Target, a MaoC-like domain-containing protein from the Patescibacteria group: MKFEDINVGYETEPVLCSFSEEDIKAFAKLSGDQSPLHLDDGFARTKGYKGRLAHGLLVASKFSYLVGMVIPGKDSLYLSQNLNFHRPILAGEKFKVKGTVVSKSESTKIVEIKMEIFDSEGRVAVEGRALVKII

Starting nanobody (VHH), numbered sequentially along the chain: QVQLQESGGGLVQAGGSLRLSCAASGYTFSDLIMGWYRQAPGKEREFVAAIFTTGSTVYADSVKGRFTISRDNAKNTVYLQMNSLKPEDTAVYYCAAEHSRSSTKVYWGQGTQVTVSS

Co-folded model of the target and the binder:
Amino acid sequence: MKFEDINVGYETEPVLCSFSEEDIKAFAKLSGDQSPLHLDDGFARTKGYKGRLAHGLLVASKFSYLVGMVIPGKDSLYLSQNLNFHRPILAGEKFKVKGTVVSKSESTKIVEIKMEIFDSEGRVAVEGRALVKII
Amino acid sequence: QVQLQESGGGLVQAGGSLRLSCAASGYTFSDLIMGWYRQAPGKEREFVAAIFTTGSTVYADSVKGRFTISRDNAKNTVYLQMNSLKPEDTAVYYCAAEHSRSSTKVYWGQGTQVTVSS
């Protein structure tokens, strides 16, 4: 998207996502976070969860998809991202990722994007804001 | 309309520090994206730093690690703390404001001179 075409209040169409056990194992290997909370259903159940959890940062990686593929897309530089983790996402759980443009700076060509992940019950699991420069 | 008033400019030795202030009025300050620009003689105005409504900041490469932009919404004021100043930082420094939600207009202050002696 060109900077001129990005309007404050624009919302992306929510994208339905999930991470398989195989995806989680791959991220555990890549990141080095081999915690049994993410790799062992039995361990996760002893902690009160229904099964193993996707890593919070793996779930949040879908915000990179929004920036790079949806808004603004390929002509962008991802400058910053804050994150708050409210609820876990289970292996195989369906979740939705959405972005909303909340401000834009004409002088810098930077947009601020509110980013949200909703769990399978529609509750906010992850939220944060990004600054992205359109180049 | 947003009105901007810069202060804190002056003469400083290389390696020294200076703090610029910019008071804003005429609109809700917490909805403004605030920034600093500078213009040296014979050069175009260049971006220095910006601070967004959430407190997120952006810096020009030439000032990263030396300058810090901050805001105090209770005082309707943005600051630029300039450390490790170099003669190349000599310029008129301008405060800038943009309404984050609805305006594409950039509001400018009148500028404050910063002179860094070698």
């Amino acid at each position: 998207m060109k900077f001129e075409d990005i309007n404050v209040g624009y919302e992306t169409e929510p994208v339905l996502c999930s991470f398989s056990e195989e995806d989680i194992k791959a991220f555990a290997k890549l990141s080095g976070d081999q915690s049994p909370l993410h790799l062992d259903d039995g361990f996760a159940r002893t902690k009160g969860y229904k099964g193993r959890l996707a890593h919070g940062l793996l779930v949040a990686s879908k915000f990179s998809y929004l920036v790079g593929m949806v808004i603004p897309g390929k002509d962008s530089l991802y400058l910053s991202q804050n994150l708050n983790f409210h609820r876990p996402i289970l292996a195989g759980e369906k979740f939705k990722v959405k972005g909303t443009v909340v401000s834009k700076s004409e002088s810098t060509k930077i947009v601020e994007i509110k980013m949200e992940i909703f769990d399978s019950e529609g509750r906010v699991a992850v939220e944060g804001r990004a600054l992205v420069k359109i180049i | 309309q947003v009105q901007l008033q810069e202060s804190g400019g002056g003469l400083v030795q290389a390696g020294g520090s200076l703090r610029l202030s910019c008071a804003a009025s005429g609109y809700t300050f917490s909805d403004l994206i605030m920034g600093w620009y500078r213009q040296a003689p014979g050069k175009e105005r260049e971006f220095v730093a910006a601070i967004f409504t959430t407190g997120s900041t952006v810096y020009a490469d030439s000032v990263k690690g030396r300058f810090t932009i901050s805001r105090d919404n209770a005082k309707n004021t943005v600051y630029l703390q300039m450390n490790s100043l170099k003669p190349e930082d000599t310029a008129v420094y301008y405060c800038a404001a943009e309404h984050s939600r609805s305006s594409t207009k950039v509001y400018w202050g009148q500028g404050t001179q910063v002179t860094v002696s070698s």

All structures and outcomes here are model predictions, and none comes from an experiment.

## Mutant 1: S56M

Binder S56, in CDR2, rests against target L131. With methionine in its place, the mutant ranks better. M56 keeps L131 and extends to target S80, R129 and A130. A long, flexible, nonpolar side chain probably covers strand surface that serine is too short to reach. S56M enters the baseline.

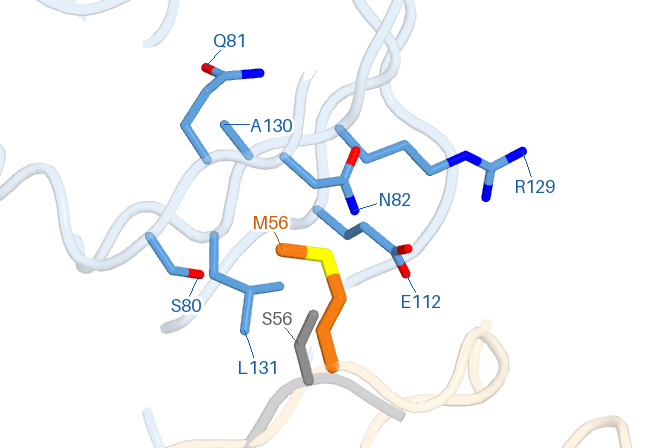
S56M near target S80, R129, A130 and L131, with the old side chain gray, the new one orange and target residues blue. Throughout, dashed lines are the polar contacts of just the one model drawn; a bond that most other predictions lack is treated as absent in the text.

## Mutant 2: M56N

Asparagine replaces the methionine lying across target S80, R129, A130 and L131. Predicted affinity falls. N56 forms a hydrogen bond to target E112 but retains only L131 from the earlier patch. The polar contact apparently does not repay the lost packing, and M56 stays.

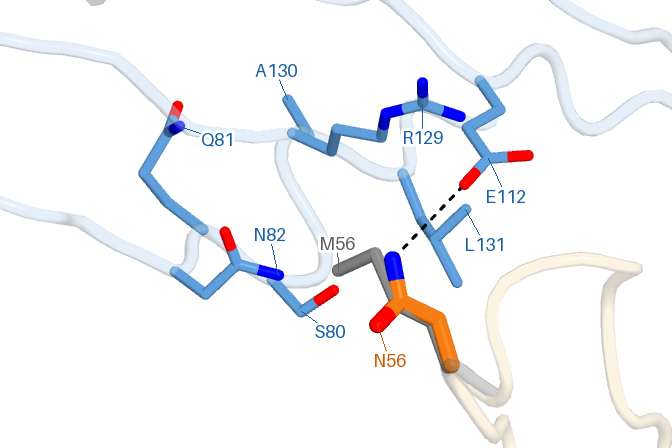
M56N with target S80, E112, R129, A130 and L131.

## Mutant 3: F52Y and S100P

The ring of binder F52, in CDR2, sits against target S105, I110 and L131. S100, in CDR3, makes a backbone hydrogen bond with target K104.

The pair is a much poorer predicted binder, with no reliable placement on the target. Tyrosine adds a hydroxyl in a largely nonpolar spot, while proline removes a backbone NH and restricts the loop. Either could be responsible, and neither is kept.

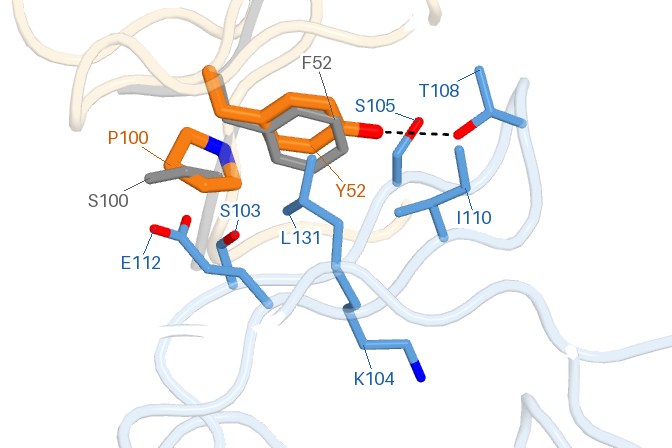
F52Y and S100P among target K104, S105, I110 and L131.

## Mutant 4: T57S and E98F

Binder T57, in CDR2, only grazes target L131. E98, in CDR3, nestles against the target's S105–S107 stretch, hydrogen bonding to S105 and S107 and to the backbone of E106 and S107.

This mutant ranks far worse, and its binding mode is uncertain. Phenylalanine cannot accept the hydrogen bonds that a carboxylate does, making E98F the likelier cause, though the edits are not separated. Both are dropped.

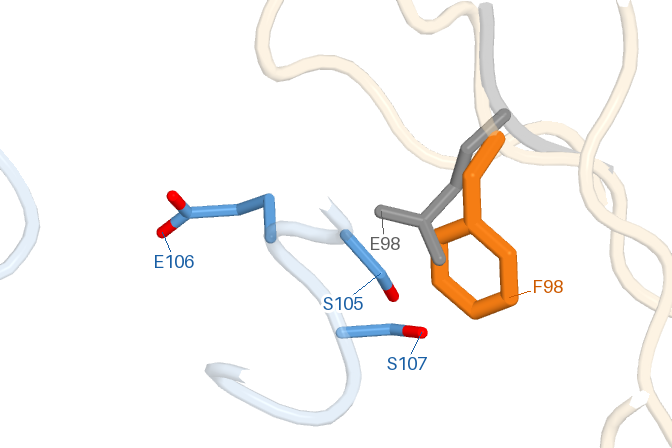
E98F beside target S105, E106 and S107, with the mutant laid onto the baseline's pose.

## Mutant 5: F52L and E98K

Leucine replaces the binder ring that meets target S105, I110 and L131, and lysine replaces the glutamate bonded to the S105–S107 stretch. Predicted affinity falls sharply, and no dependable complex emerges. Lysine offers donors where the target loop seems to need an acceptor, and leucine lacks the ring's broad face. Their shares of the loss are unknown, and the baseline stands.

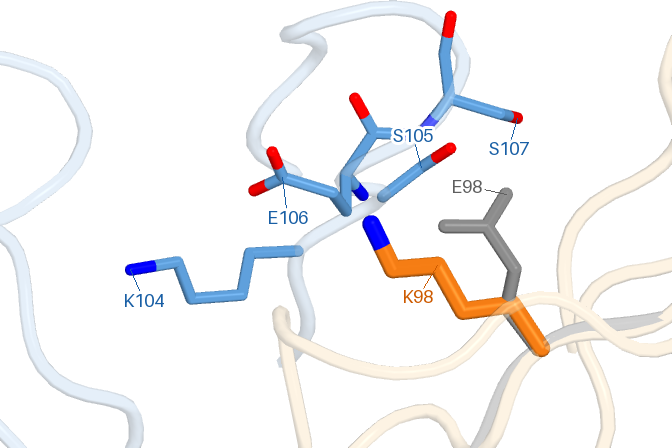
E98K near target K104 through S107, with the mutant superposed on the baseline's pose.

## Mutant 6: T57I and E98V

These edits put branched nonpolar residues in place of binder T57, at the fringe of target L131, and E98, which holds the S105–S107 stretch. Together they are expected to hurt badly. The mutant cannot be positioned with confidence. Valine is short and has no polar tip, so loss of the E98 hydrogen bonds is again a plausible explanation. Neither edit carries forward.

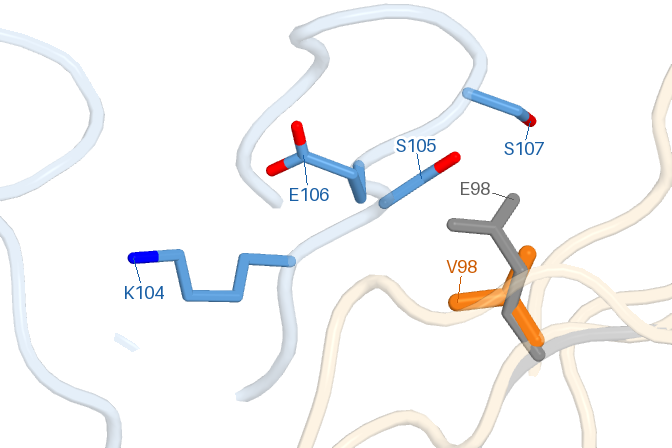
E98V and target K104 through S107, with the mutant overlaid on the baseline's pose.

## Mutant 7: F52V

Binder F52 now changes alone, trading the ring that spans target S105, I110 and L131 for valine. The mutant ranks far worse and has no trustworthy docked structure. This isolates position 52 as important. Nonpolar character alone seems insufficient, probably because valine fills too little of the space. F52 is retained.

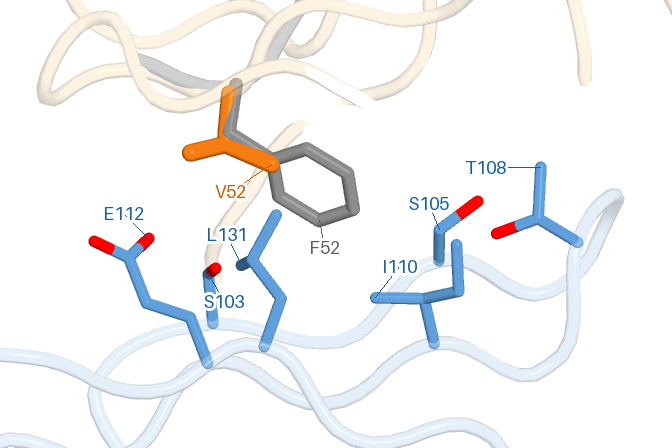
F52V facing target S105, I110 and L131.

## Mutant 8: M56Y

Tyrosine takes over from binder M56, which covers target S80, R129, A130 and L131. The result is a far poorer predicted binder whose placement is unresolved, so no new contacts can be read. Methionine may fit because it bends along the strands, whereas a wide, rigid ring could crowd them. The baseline keeps M56.

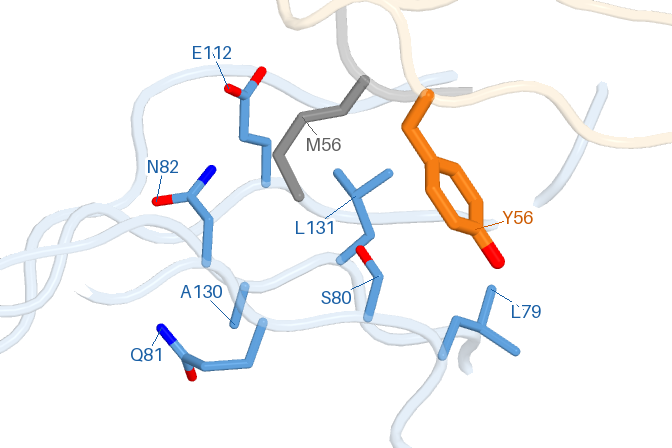
M56Y near target L79, S80, A130 and L131.

## Mutant 9: T57V

Binder T57, in marginal contact with target L131, exchanges its hydroxyl for a methyl group. Predicted affinity is about unchanged. V57 is just as peripheral, so the hydroxyl appears to contribute little. This tolerance adds some support to E98 being the sensitive position in mutants 4 and 6. T57 stays.

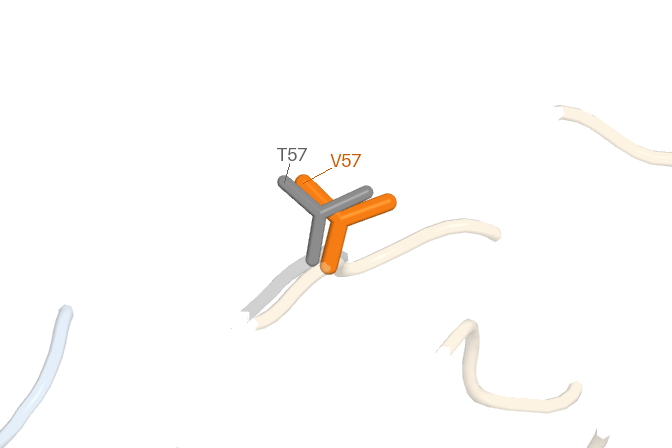
T57V, with no target residue close enough to be drawn.

## Mutant 10: T54S

Binder T54, in CDR2, hydrogen bonds to target E112 and leans against E112 and R129. Trimming it to serine is expected to help. S54 preserves the hydrogen bond but gives up the packing, while framework Y37 settles against target S107. The hydroxyl appears to be the useful part, and removing the methyl may let the binder seat more comfortably. T54S joins S56M in the baseline.

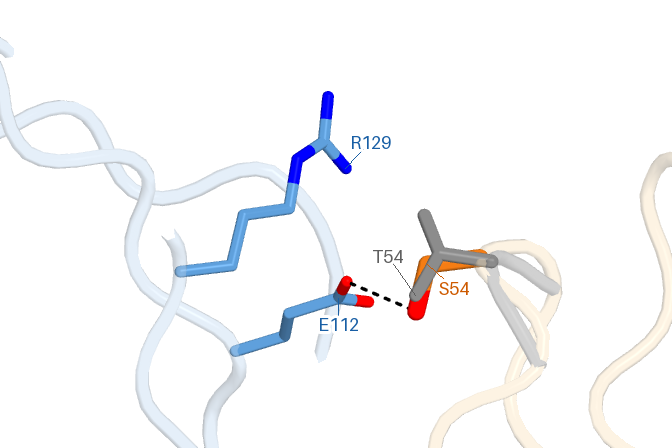
T54S beside target E112 and R129.

## Mutant 11: T53P and S100H

Binder T53, in CDR2, brushes target E112, and S100 meets target K104 through a backbone hydrogen bond. The double mutant is a better predicted binder.

H100 keeps the backbone bond, lies against target S103, and hydrogen bonds to it and to the backbone of target V102. P53 only skims target S103. Elsewhere, binder F52 gains target S103, and M56 gains E112 while leaving S80. Packing is lost between binder Y37 and target S107, and between binder S103 and target K104.

The imidazole's new hydrogen bonds offer a likely reason, but proline may also help by stiffening CDR2, so credit cannot be divided. Both edits enter the baseline.

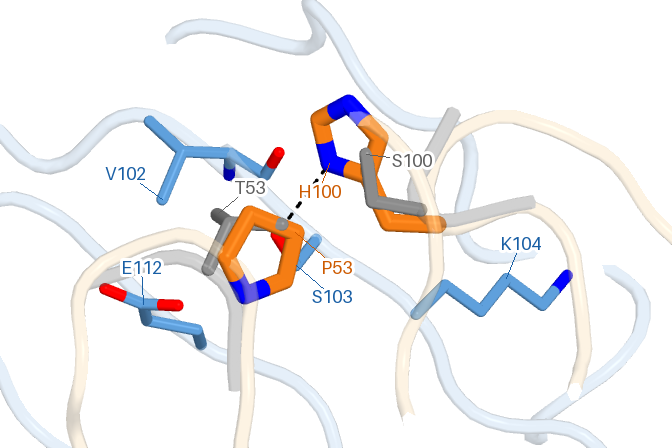
S100H and T53P with target V102, S103, K104 and E112.

## Mutant 12: T57W and H100F

Tryptophan replaces binder T57 at the edge of target L131. Phenylalanine replaces H100, which bonds to target V102, S103 and K104. The mutant ranks worse.

W57 still hardly reaches L131. F100 keeps the backbone bond with K104 and contacts target V8 and S103, but the bonds to V102 and S103 disappear, as does the contact between binder F52 and target S103. This suggests that histidine's nitrogens matter beyond its ring shape, although W57 may share the blame. Both edits are discarded.

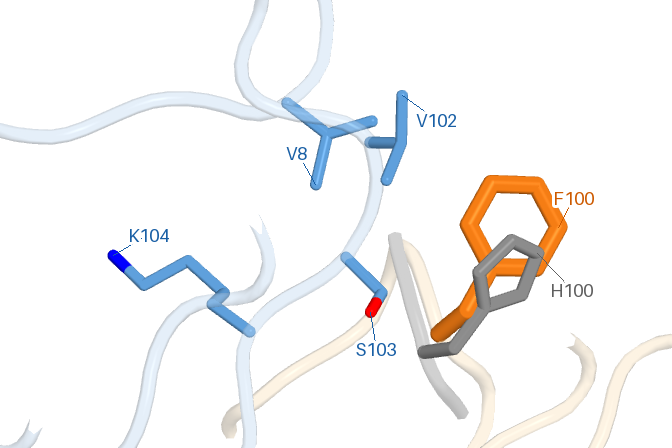
H100F near target V8, V102, S103 and K104.

## Mutant 13: F52L and V58L

Binder F52 now touches target S103, S105, I110 and L131, and V58, also in CDR2, rests on I110. Changing both to leucine makes predicted affinity drop steeply. L58 still meets I110, but L52 loses the ring's whole patch and contacts target E112 instead. That loss is the probable cause and agrees with F52V, though V58L is untested alone. The baseline is unchanged.

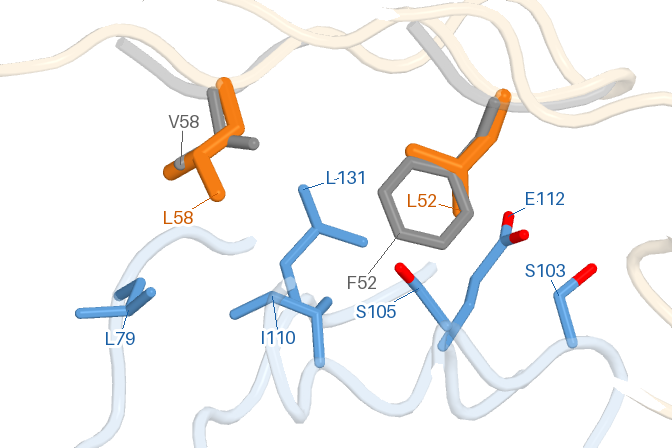
F52L and V58L around target S103, S105, I110, E112 and L131.

## Mutant 14: I33W and E98H

Binder I33, in CDR1, sits against target S105, next to the hydrogen bonds from E98 to the S105–S107 stretch. With tryptophan and histidine installed, the design ranks far worse and yields no credible binding mode. The indole may be too bulky, and histidine is unlikely to reproduce a carboxylate's charge and geometry. Either could disturb the same target loop, and neither is adopted.

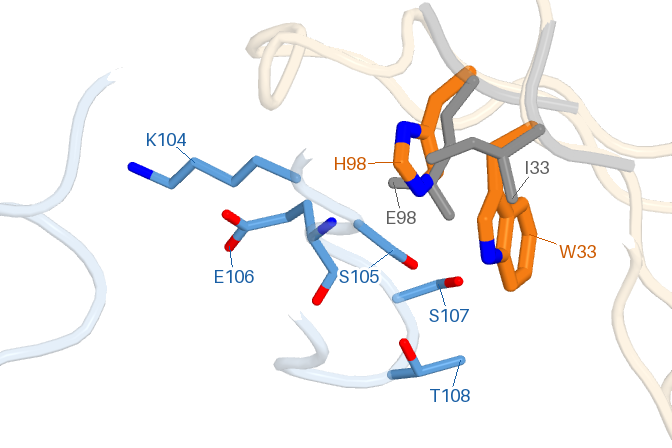
E98H and I33W near target K104 through T108, with the mutant laid onto the baseline's pose.

## Mutant 15: F52K and R101K

Lysine replaces both binder F52, which covers target S103, S105, I110 and L131, and R101, a CDR3 residue touching target V8. The combination is expected to hurt severely, and the complex cannot be modelled with confidence. F52K puts a charge where a ring met nonpolar side chains, which seems more disruptive than exchanging one basic residue for another. The pair is set aside.

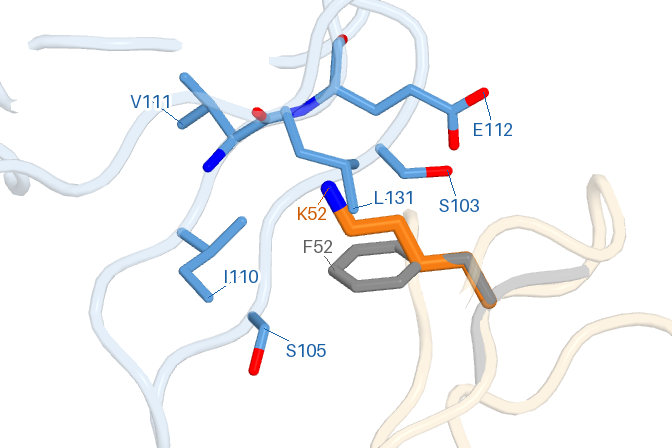
F52K near target S103, S105, I110 and L131, with the mutant superposed on the baseline's pose.

## Mutant 16: F52T

Threonine is the sole edit, removing the binder ring from target S103, S105, I110 and L131. This is a much poorer predicted binder. T52 contacts target E112 and hydrogen bonds to it, but abandons the original patch. Binder S54 picks up target R129, while H100 loses its bond to target S103. As at position 56, a new bond to E112 seems a poor trade for packing. F52 remains.

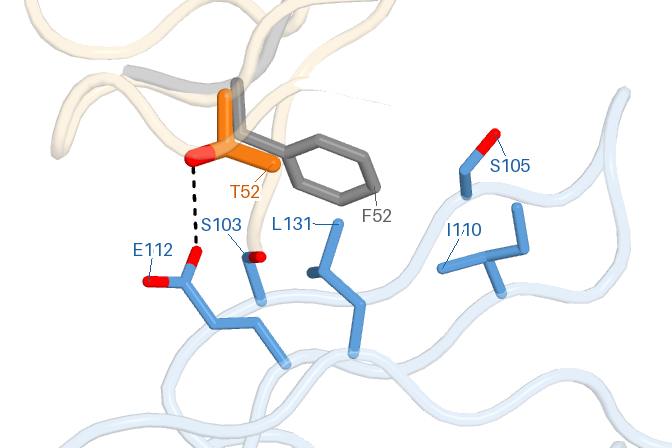
F52T with target S103, S105, I110, E112 and L131.

## Mutant 17: R101K

Binder R101, which lies against target V8, becomes lysine with no accompanying edit. The mutant ranks about the same. K101 also meets V8, suggesting that either long side chain can supply this contact. That points to F52K as the main problem in mutant 15. The baseline keeps R101.

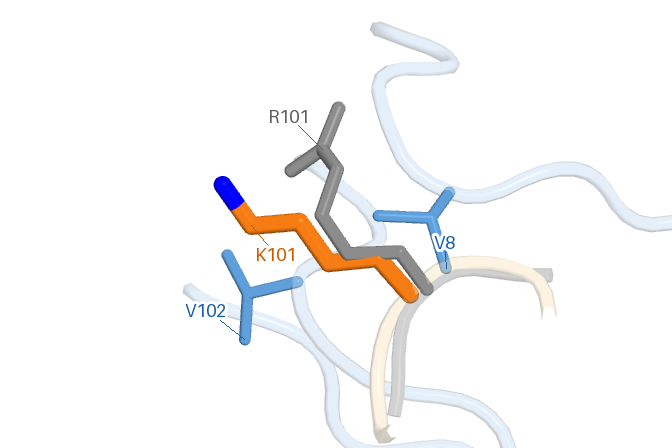
R101K beside target V8 and V102.

## The best design

Mutant 11 is the best overall, carrying T53P, T54S, S56M and S100H. It ranks far better than the starting nanobody, and its predicted interface is of moderate confidence.

Final sequence: QVQLQESGGGLVQAGGSLRLSCAASGYTFSDLIMGWYRQAPGKEREFVAAIFPSGMTVYADSVKGRFTISRDNAKNTVYLQMNSLKPEDTAVYYCAAEHHRSSTKVYWGQGTQVTVSS

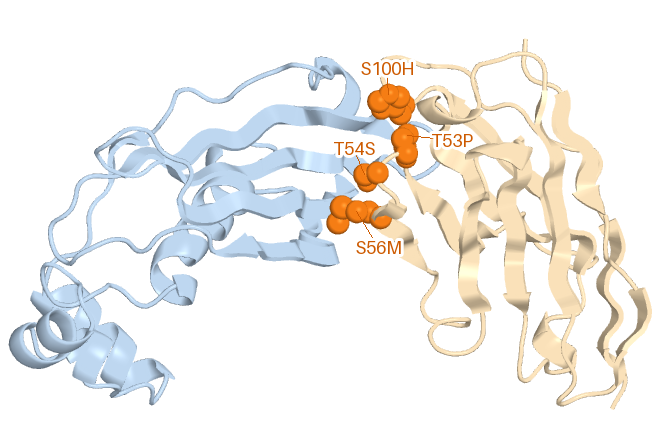
The final complex, with the target pale blue, the binder pale orange and side chains that differ from the start as orange spheres.

## What the target favors

On the target's strands, the predictions favor nonpolar coverage of I110 and L131. Binder position 52 prefers phenylalanine: valine and threonine are each very costly alone, and every pair that alters it also ranks far worse. Position 56 favors flexible methionine, which in the final design meets target E112, R129 and L131, over serine, asparagine or tyrosine. A small hydroxyl at 54 serves E112, but bonds to E112 gained at the expense of packing are best avoided.

Along target V102–S107, the predictions favor hydrogen bonding. Binder E98 holds the S105–S107 stretch, and every mutant lacking it ranks far worse, although each has another edit. Histidine at 100, introduced alongside P53, engages target V102, S103 and K104 and appears preferable to a purely nonpolar ring.

Supporting contacts come from binder I33 on target S105, V58 on I110, F47 on T108, and Y37 and V106 on S107, though none is tested in isolation. Conservative changes at binder 57 and 101 make little predicted difference. The modelled interface mainly favors keeping the ring at 52 and the carboxylate at 98, then extending the fit around them.